# Swapping side chains on a minibinder for SarZ

The target is the HTH-type transcriptional regulator SarZ from Bacillaceae.

Target sequence: MSIQQLNELYMNIYHQLRFTYQDKLTHQAVRILQTIRMEEKVHVSRIAAALGVSHNTASEHVKRLIQKGYILKQRDAADERKVYLQLTERGTTTVKQHTELDEGKLAVVMQSLSLEDQETIQAGFRLLEKQARKCFSS

Starting binder: MRDVDDLTDEEVDDEIDRLEEEGELSEDFDFPLPFITNWWAWNGQGMNRIFHPMLRQFLRRVRA

Predicted complex (target, then binder):
């Protein structure tokens, strides 16, 4: 099996096991929500930098996501002149659905296999993860 | 319709958003937008130099 075929296998697994979205997000919306999820005290200026757009453009994206119920504005307790962004529960759930495997689908597939096949898959993924961390972790 | 090479990174981003919102993208195996987006979502620390070339290649394939 070529490296290209292995990569296609990985992409196909991800494609089959990702969520069927209830709330569709555009690629820029996913990037915004994930930035807020993964970083602390994110301001609109950070979103602008992350996306490579003007502050005004980032503000318009954020305003739409607030209107859709994914983001809340919060005043910083330490500096009330600063406003940072937080995900709502819906925002957190939705971005997870766009960035993680559907564990329900994964469970269905794994439960359809023998215990021996389950162990083979787990061992294969663990070995690849271990070697990837060893080779490229800083 | 402007050539992908003449678009700014922001225009590429917005055009792809437009295509997603208007339902003009098929959910095809050969269409890696969800993979590219997920890759950025987990690795977005200054990877814009690599990300936008990937999006341009994607957009060229959509228009072909």
């Amino acid at each position: 099996m070529s490296i290209q075929q292995l990569n296609e296998l990985y992409m196909n697994i991800y494609h089959q096991l990702r969520f069927t979205y209830q709330d569709k997000l555009t690629h820029q919306a996913v990037r915004i929500l994930q930035t807020i999820r993964m970083e602390e005290k994110v301001h609109v200026s950070r979103i602008a930098a992350a996306l490579g757009v003007s502050h005004n453009t980032a503000s318009e994206h954020v305003k739409r996501l607030i209107q859709k119920g994914y983001i809340l504005k919060q005043r910083d307790a330490a500096d009330e002149r600063k406003v940072y962004l937080q995900l709502t529960e819906r925002g957190t759930t939705t971005v997870k659905q766009h960035t993680e495997l559907d564990e329900g689908k994964l469970a269905v597939v794994m439960q359809s296999l023998s215990l021996e096949d389950q162990e083979t898959i787990q061992a294969g993924f663990r070995l690849l993860e271990k070697q990837a961390r060893k080779c490229f972790s800083s | 319709m402007r050539d992908v090479d003449d678009l700014t990174d922001e225009e590429v981003d917005d055009e792809i958003d437009r295509l997603e919102e208007e339902g003009e993208l098929s959910e095809d195996f050969d269409f890696p937008l969800p993979f590219i987006t997920n890759w950025w979502a987990w690795n977005g620390q200054g990877m814009n130099r690599i990300f936008h070339p990937m999006l341009r290649q994607f957009l060229r394939r959509v228009r072909a």

Nothing here is measured in a lab: the structures are computed, and each effect is judged from the predicted interface.

## 1. L33T

The predicted effect of L33T on target engagement is a large drop from the starting design. L33, in the binder's second helix, only grazes target H27, yet with threonine the binder cannot be placed reliably. So light a contact does not explain this; perhaps leucine supports the binder's own fold.

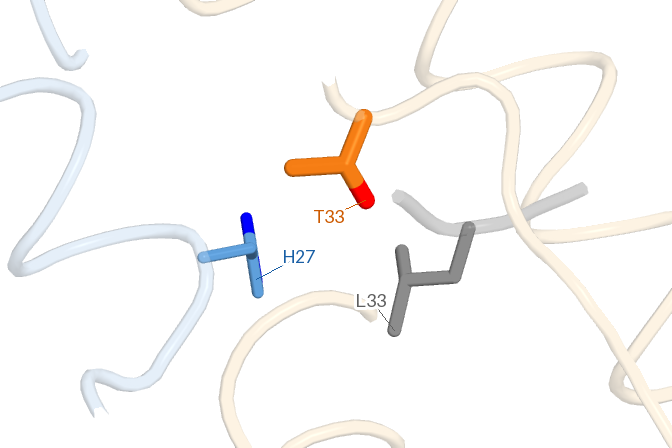
L33T is overlaid on the earlier pose near target H27, with the old side chain gray, the new one orange and target residues blue. The close-ups each come from a single predicted structure, whose polar contacts are dashed; the text counts only contacts that most of the models share.

## 2. D17E

After D17E, the binder is predicted to bind about as before. D17, in the first helix, hydrogen-bonds to target T26, H27 and Q28. The longer glutamate gives up those bonds, rests against T26 and forms a salt bridge with target R64 as the binder shifts. The new charge pair may offset the loss. We keep aspartate.

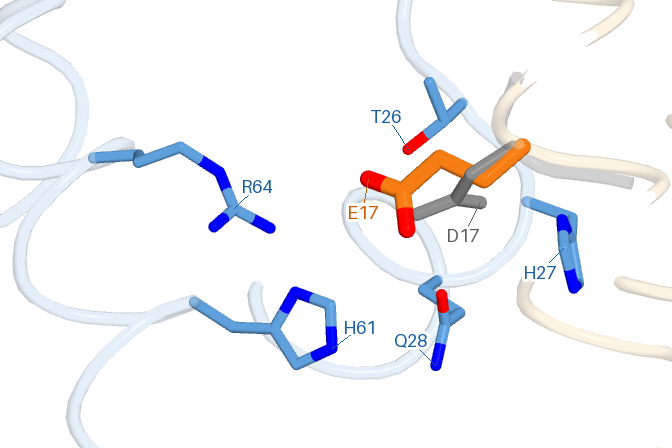
D17E is shown with target T26, H27, Q28, H61 and R64.

## 3. E20Q

Should E20Q be adopted, the target is expected to be held more tightly. Both side chains at this first-helix position lie against target T26 and hydrogen-bond to the backbone of H27, so the contacts do not explain the gain. Possibly a neutral amide is easier to bury on this very acidic helix. This mutant becomes the working design.

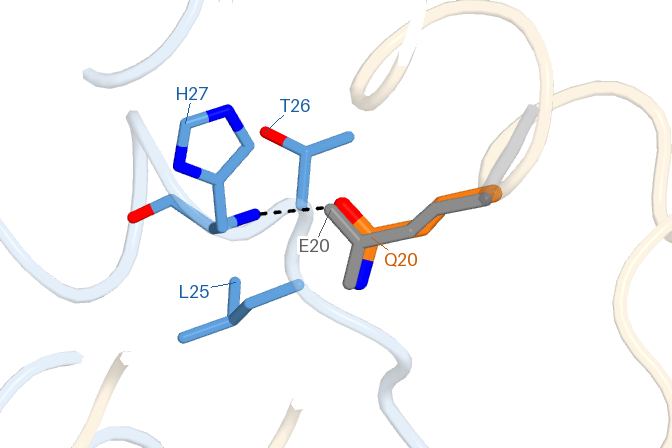
E20Q is shown with target L25, T26 and H27.

## 4. W40K

With W40K, the predicted association deteriorates. W40, in the second helix, lies against target R31 and A50, whereas lysine merely brushes target M38, and the binder moves. A broad aromatic ring plausibly suits the arginine and neighbouring methyl group better than a flexible positive chain does. W40 stays.

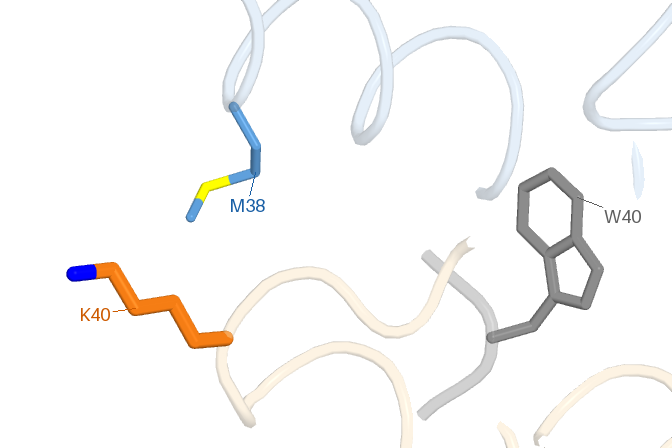
W40K is shown near target M38, with the old binder overlaid on the new pose.

## 5. D14N

The effect of D14N on predicted engagement is negligible. Asparagine retains the hydrogen bond that aspartate makes from the first helix to target Q28, suggesting that the bond does not need a charge. The working design keeps D14.

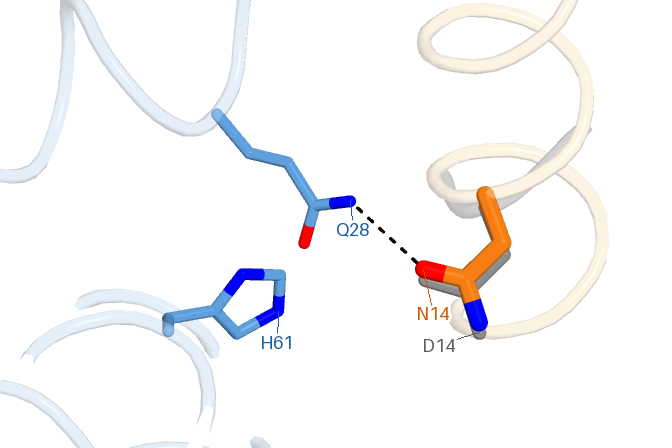
D14N is shown with target Q28 and H61.

## 6. F31I/W42P

After F31I/W42P, the binder is predicted to bind more loosely. In the second helix, I31 reaches target M11 where phenylalanine had no consistent partner, but P42 loses tryptophan's contact with target M38. The binder repositions, and its T37 leaves target H27 and V30. Proline could disturb the helix, though the swaps are not separated here. Neither is kept.

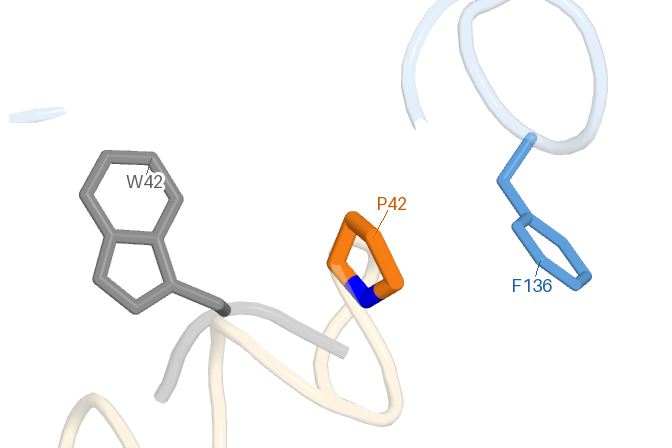
W42P is shown near target F136, with the old binder overlaid on the new pose.

## 7. P34T/N48L

Should P34T/N48L be adopted, the computed hold on the target tightens. P34, in the second helix, only skims target Y14 and R18, while threonine settles against Y14. In a binder loop, L48 gives up asparagine's faint contact with target A50.

Binder N38 also trades a hydrogen bond to the target's T99 backbone for bonds to Y14 and the H98 backbone. Better seating of the helix is a plausible reason, but neither swap can take the credit alone. Both enter the working design.

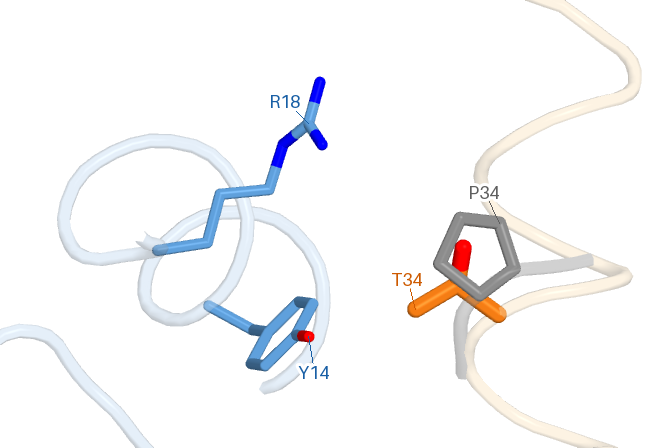
P34T is shown with target Y14 and R18.

## 8. F31W/A41Q

With F31W/A41Q, the modelled association weakens. F31 by now lies against target H15 and R18, and tryptophan adds M11. Further along the second helix, Q41 still meets target Q34 but lacks the hydrogen bond made by alanine's backbone. Binder W42 also loses target T99 and E100. The added bulk may unseat the helix, and we keep neither swap.

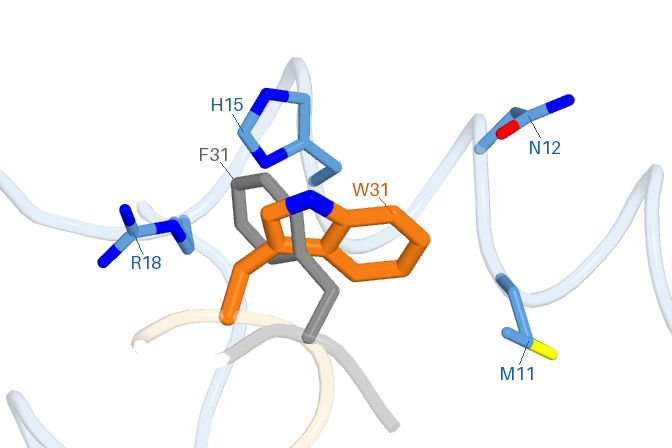
F31W is shown with target M11, N12, H15 and R18.

## 9. D17Q/E21K

For D17Q/E21K, predicted engagement falls far below the working design, with no dependable placement of the binder. D17 had hydrogen-bonded to target T26 and Q28, and E21, a turn along, had rested on T26. Since glutamate was tolerated at 17, losing the negative charge may matter, but the charge reversal at 21 could equally be responsible. Both are discarded.

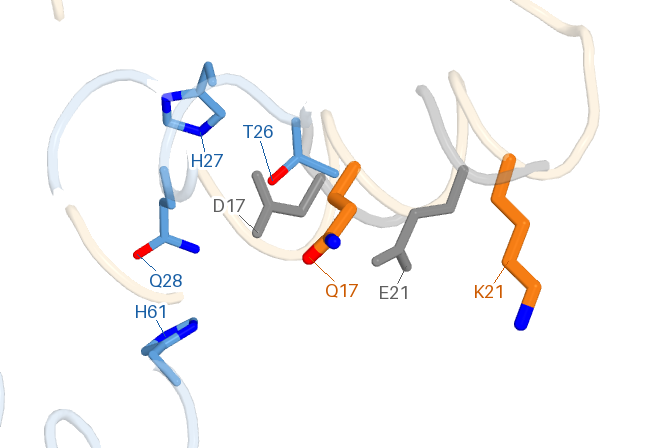
D17Q/E21K is overlaid on the earlier pose beside target T26, H27, Q28 and H61.

## 10. E10W/D14S

After E10W/D14S, the binder is expected to bind far more loosely, and its position becomes uncertain. In the first helix, E10 had leaned on target V53 and D14 had bonded to target Q28. Serine may be too short for the bond that asparagine preserved, or tryptophan too bulky beside V53. We keep E10 and D14.

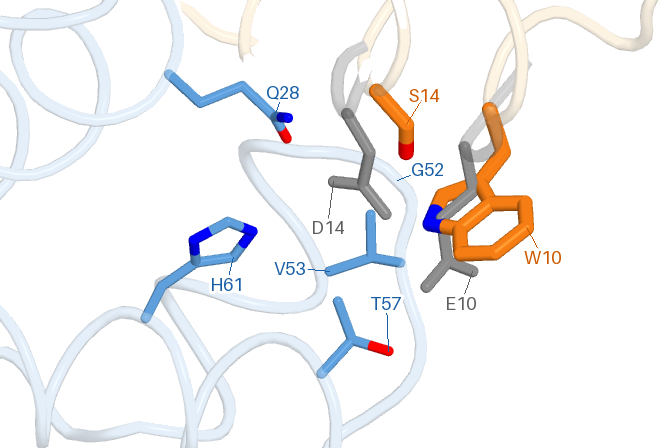
E10W/D14S is shown with target Q28, G52, V53, T57 and H61.

## 11. A41K

Should A41K be adopted, the target is predicted to be held more weakly. Alanine fits against target Q34 and hydrogen-bonds to it through its backbone; lysine loses both interactions and only grazes target M38. Binder W42 comes away from target T99 and E100, just as in the mutant containing A41Q. This single swap suggests that position 41 has little room, so alanine stays.

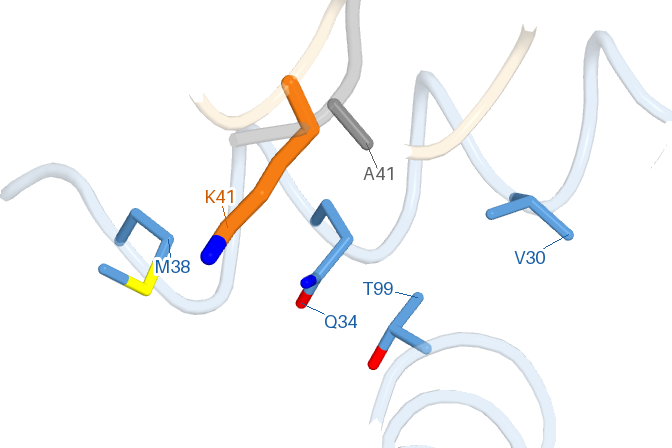
A41K is shown with target V30, Q34, M38 and T99.

## 12. E10H/D17S

With E10H/D17S, the predicted association deteriorates sharply, leaving no trustworthy model of the complex. The swaps remove the glutamate beside target V53 and the aspartate bonded to target T26 and Q28. Losing two first-helix acids may undermine that anchor, although their shares cannot be separated. The working design is unchanged.

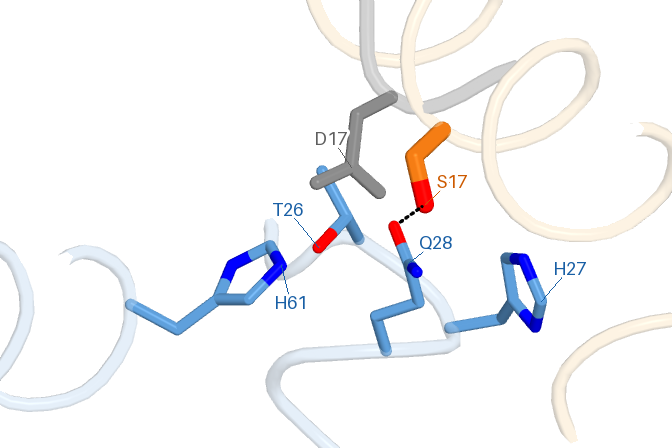
D17S is shown with target T26, H27, Q28 and H61.

## 13. F35M/W42R

Predicted engagement for F35M/W42R is comparable to the working design. F35, in the second helix, spans target Y10, M11 and Y14, while methionine retains only Y10. Arginine just brushes target T99, giving up tryptophan's bond to the T99 backbone and its contact with E100.

The thinner contacts do not explain the steady result. They do suggest that W42's contacts are dispensable, so their loss may not be the main trouble with A41K. Neither swap is carried forward.

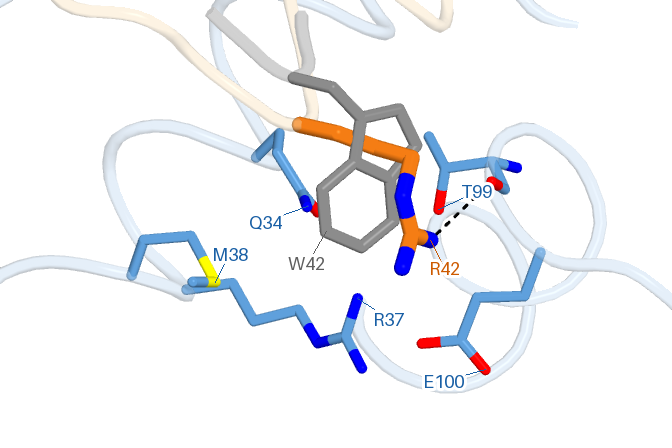
W42R is shown with target Q34, R37, M38, T99 and E100.

## 14. E10D/F31Y

After E10D/F31Y, the modelled binding is looser. The shorter D10 scarcely reaches target G52 and V53, where glutamate lay against V53. Y31 keeps target H15, exchanges R18 for M11 and hydrogen-bonds to the M11 backbone. Either the lost reach or the added hydroxyl could be costly, and both swaps are dropped.

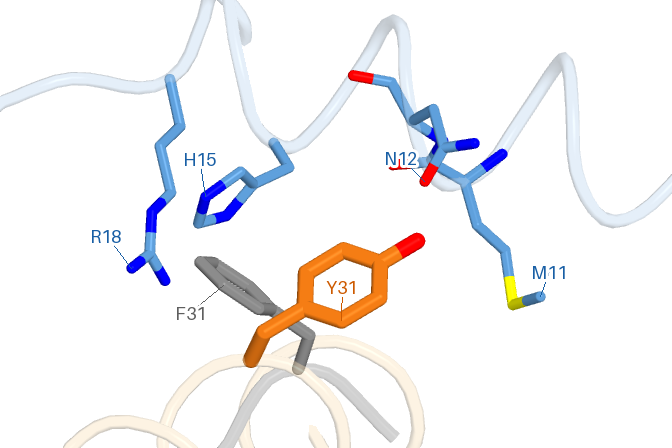
F31Y is shown with target M11, N12, H15 and R18.

## 15. D14Y/D30G

Should D14Y/D30G be adopted, the target is expected to be held far more weakly; no reliable binding arrangement emerges. Tyrosine puts a large ring where D14 bonded to target Q28. D30 had only a glancing contact with target R18, but glycine could loosen the binder's second helix. Either may be to blame, so both aspartates stay.

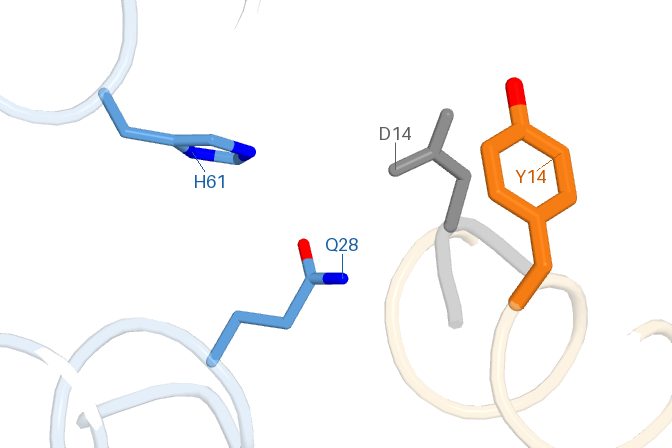
D14Y is shown with target Q28 and H61.

## 16. A41R/F51P

With A41R/F51P, the computed association worsens. R41 loses alanine's hold on target Q34, and P51, in the third helix, loses phenylalanine's contact with target R31. The binder slides, bringing its M47 against those two residues while its W40 leaves target A50. This fits a need for a small residue at 41, though proline may also distort its helix. Neither is kept.

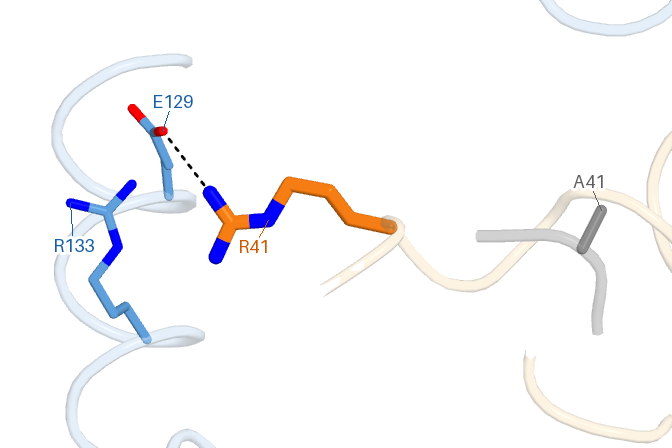
A41R is shown near target E129 and R133, with the old binder overlaid on the new pose.

## 17. E10D/F35M

E10D/F35M reduces predicted engagement relative to the working design. D10 again hardly reaches target G52 and V53. M35 keeps only target Y14 from phenylalanine's patch, and binder T34 loses its contact with that tyrosine. F35M was tolerated alongside W42R, whereas both mutants containing E10D fall back, so suspicion rests on the shorter acid, without proof. Both swaps are set aside.

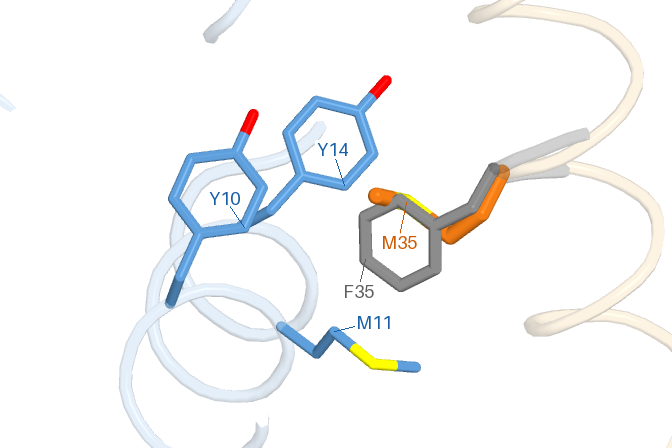
F35M is shown with target Y10, M11 and Y14.

## 18. D30E/F31I

After D30E/F31I, the binder is predicted to bind more tightly. E30 has no lasting target contact, where aspartate grazed target R18, and I31 keeps target H15 but releases R18. The new contacts come from binder E27, which now lies against H15 and hydrogen-bonds to it.

The smaller isoleucine may make room for E27. However, F31I also appeared in a weaker mutant with W42P, and neither swap is tested alone. Both are kept.

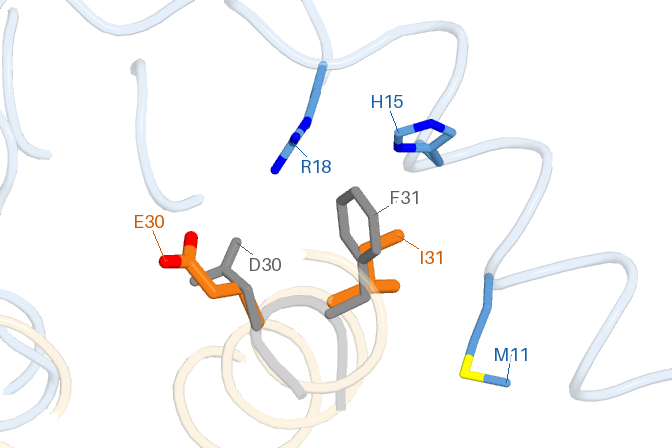
D30E/F31I is shown with target M11, H15 and R18.

## The final design

The best design combines E20Q, D30E, F31I, P34T and N48L. Its interface is confidently modelled, and its predicted binding is far better than at the start.

Final binder: MRDVDDLTDEEVDDEIDRLQEEGELSEDFEIPLTFITNWWAWNGQGMLRIFHPMLRQFLRRVRA

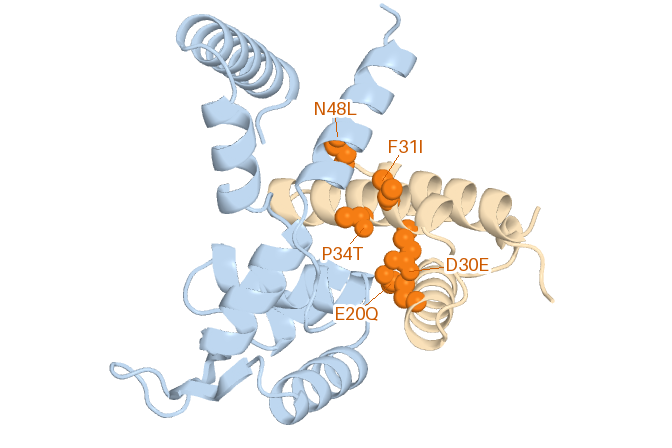
The whole final complex is shown with the target pale blue, the binder pale orange and the side chains that differ from the start as orange spheres.

## What SarZ wants from a binder

Against target T26, H27 and Q28, the predictions favor a polar first helix. Binder D13 forms a salt bridge with target R31, position 14 accepts aspartate or asparagine, position 17 accepts either acid, and position 20 prefers glutamine to glutamate. Keeping E10 beside target V53 and E21 beside T26 looks prudent, though both were changed only in pairs.

Along the second helix, the predictions favor W40 against target R31 and A50, a small alanine at 41 against Q34, and leucine at 33 despite its slight contact. In the best model, binder T34 and F35 cover target Y14, I31 and E27 meet H15, and E27 pairs with R18. Binder N38 and W42 meet the target around T99, and F51 adds cover over R31. Positions 35 and 42 appear to allow some latitude.

The predictions argue against threonine at 33, lysine at 40 and long side chains at 41. With less certainty, because the swaps came in pairs, they also discourage removing first-helix acids two at a time, shortening E10, enlarging the ring at 31, and introducing proline or glycine into the contacting helices.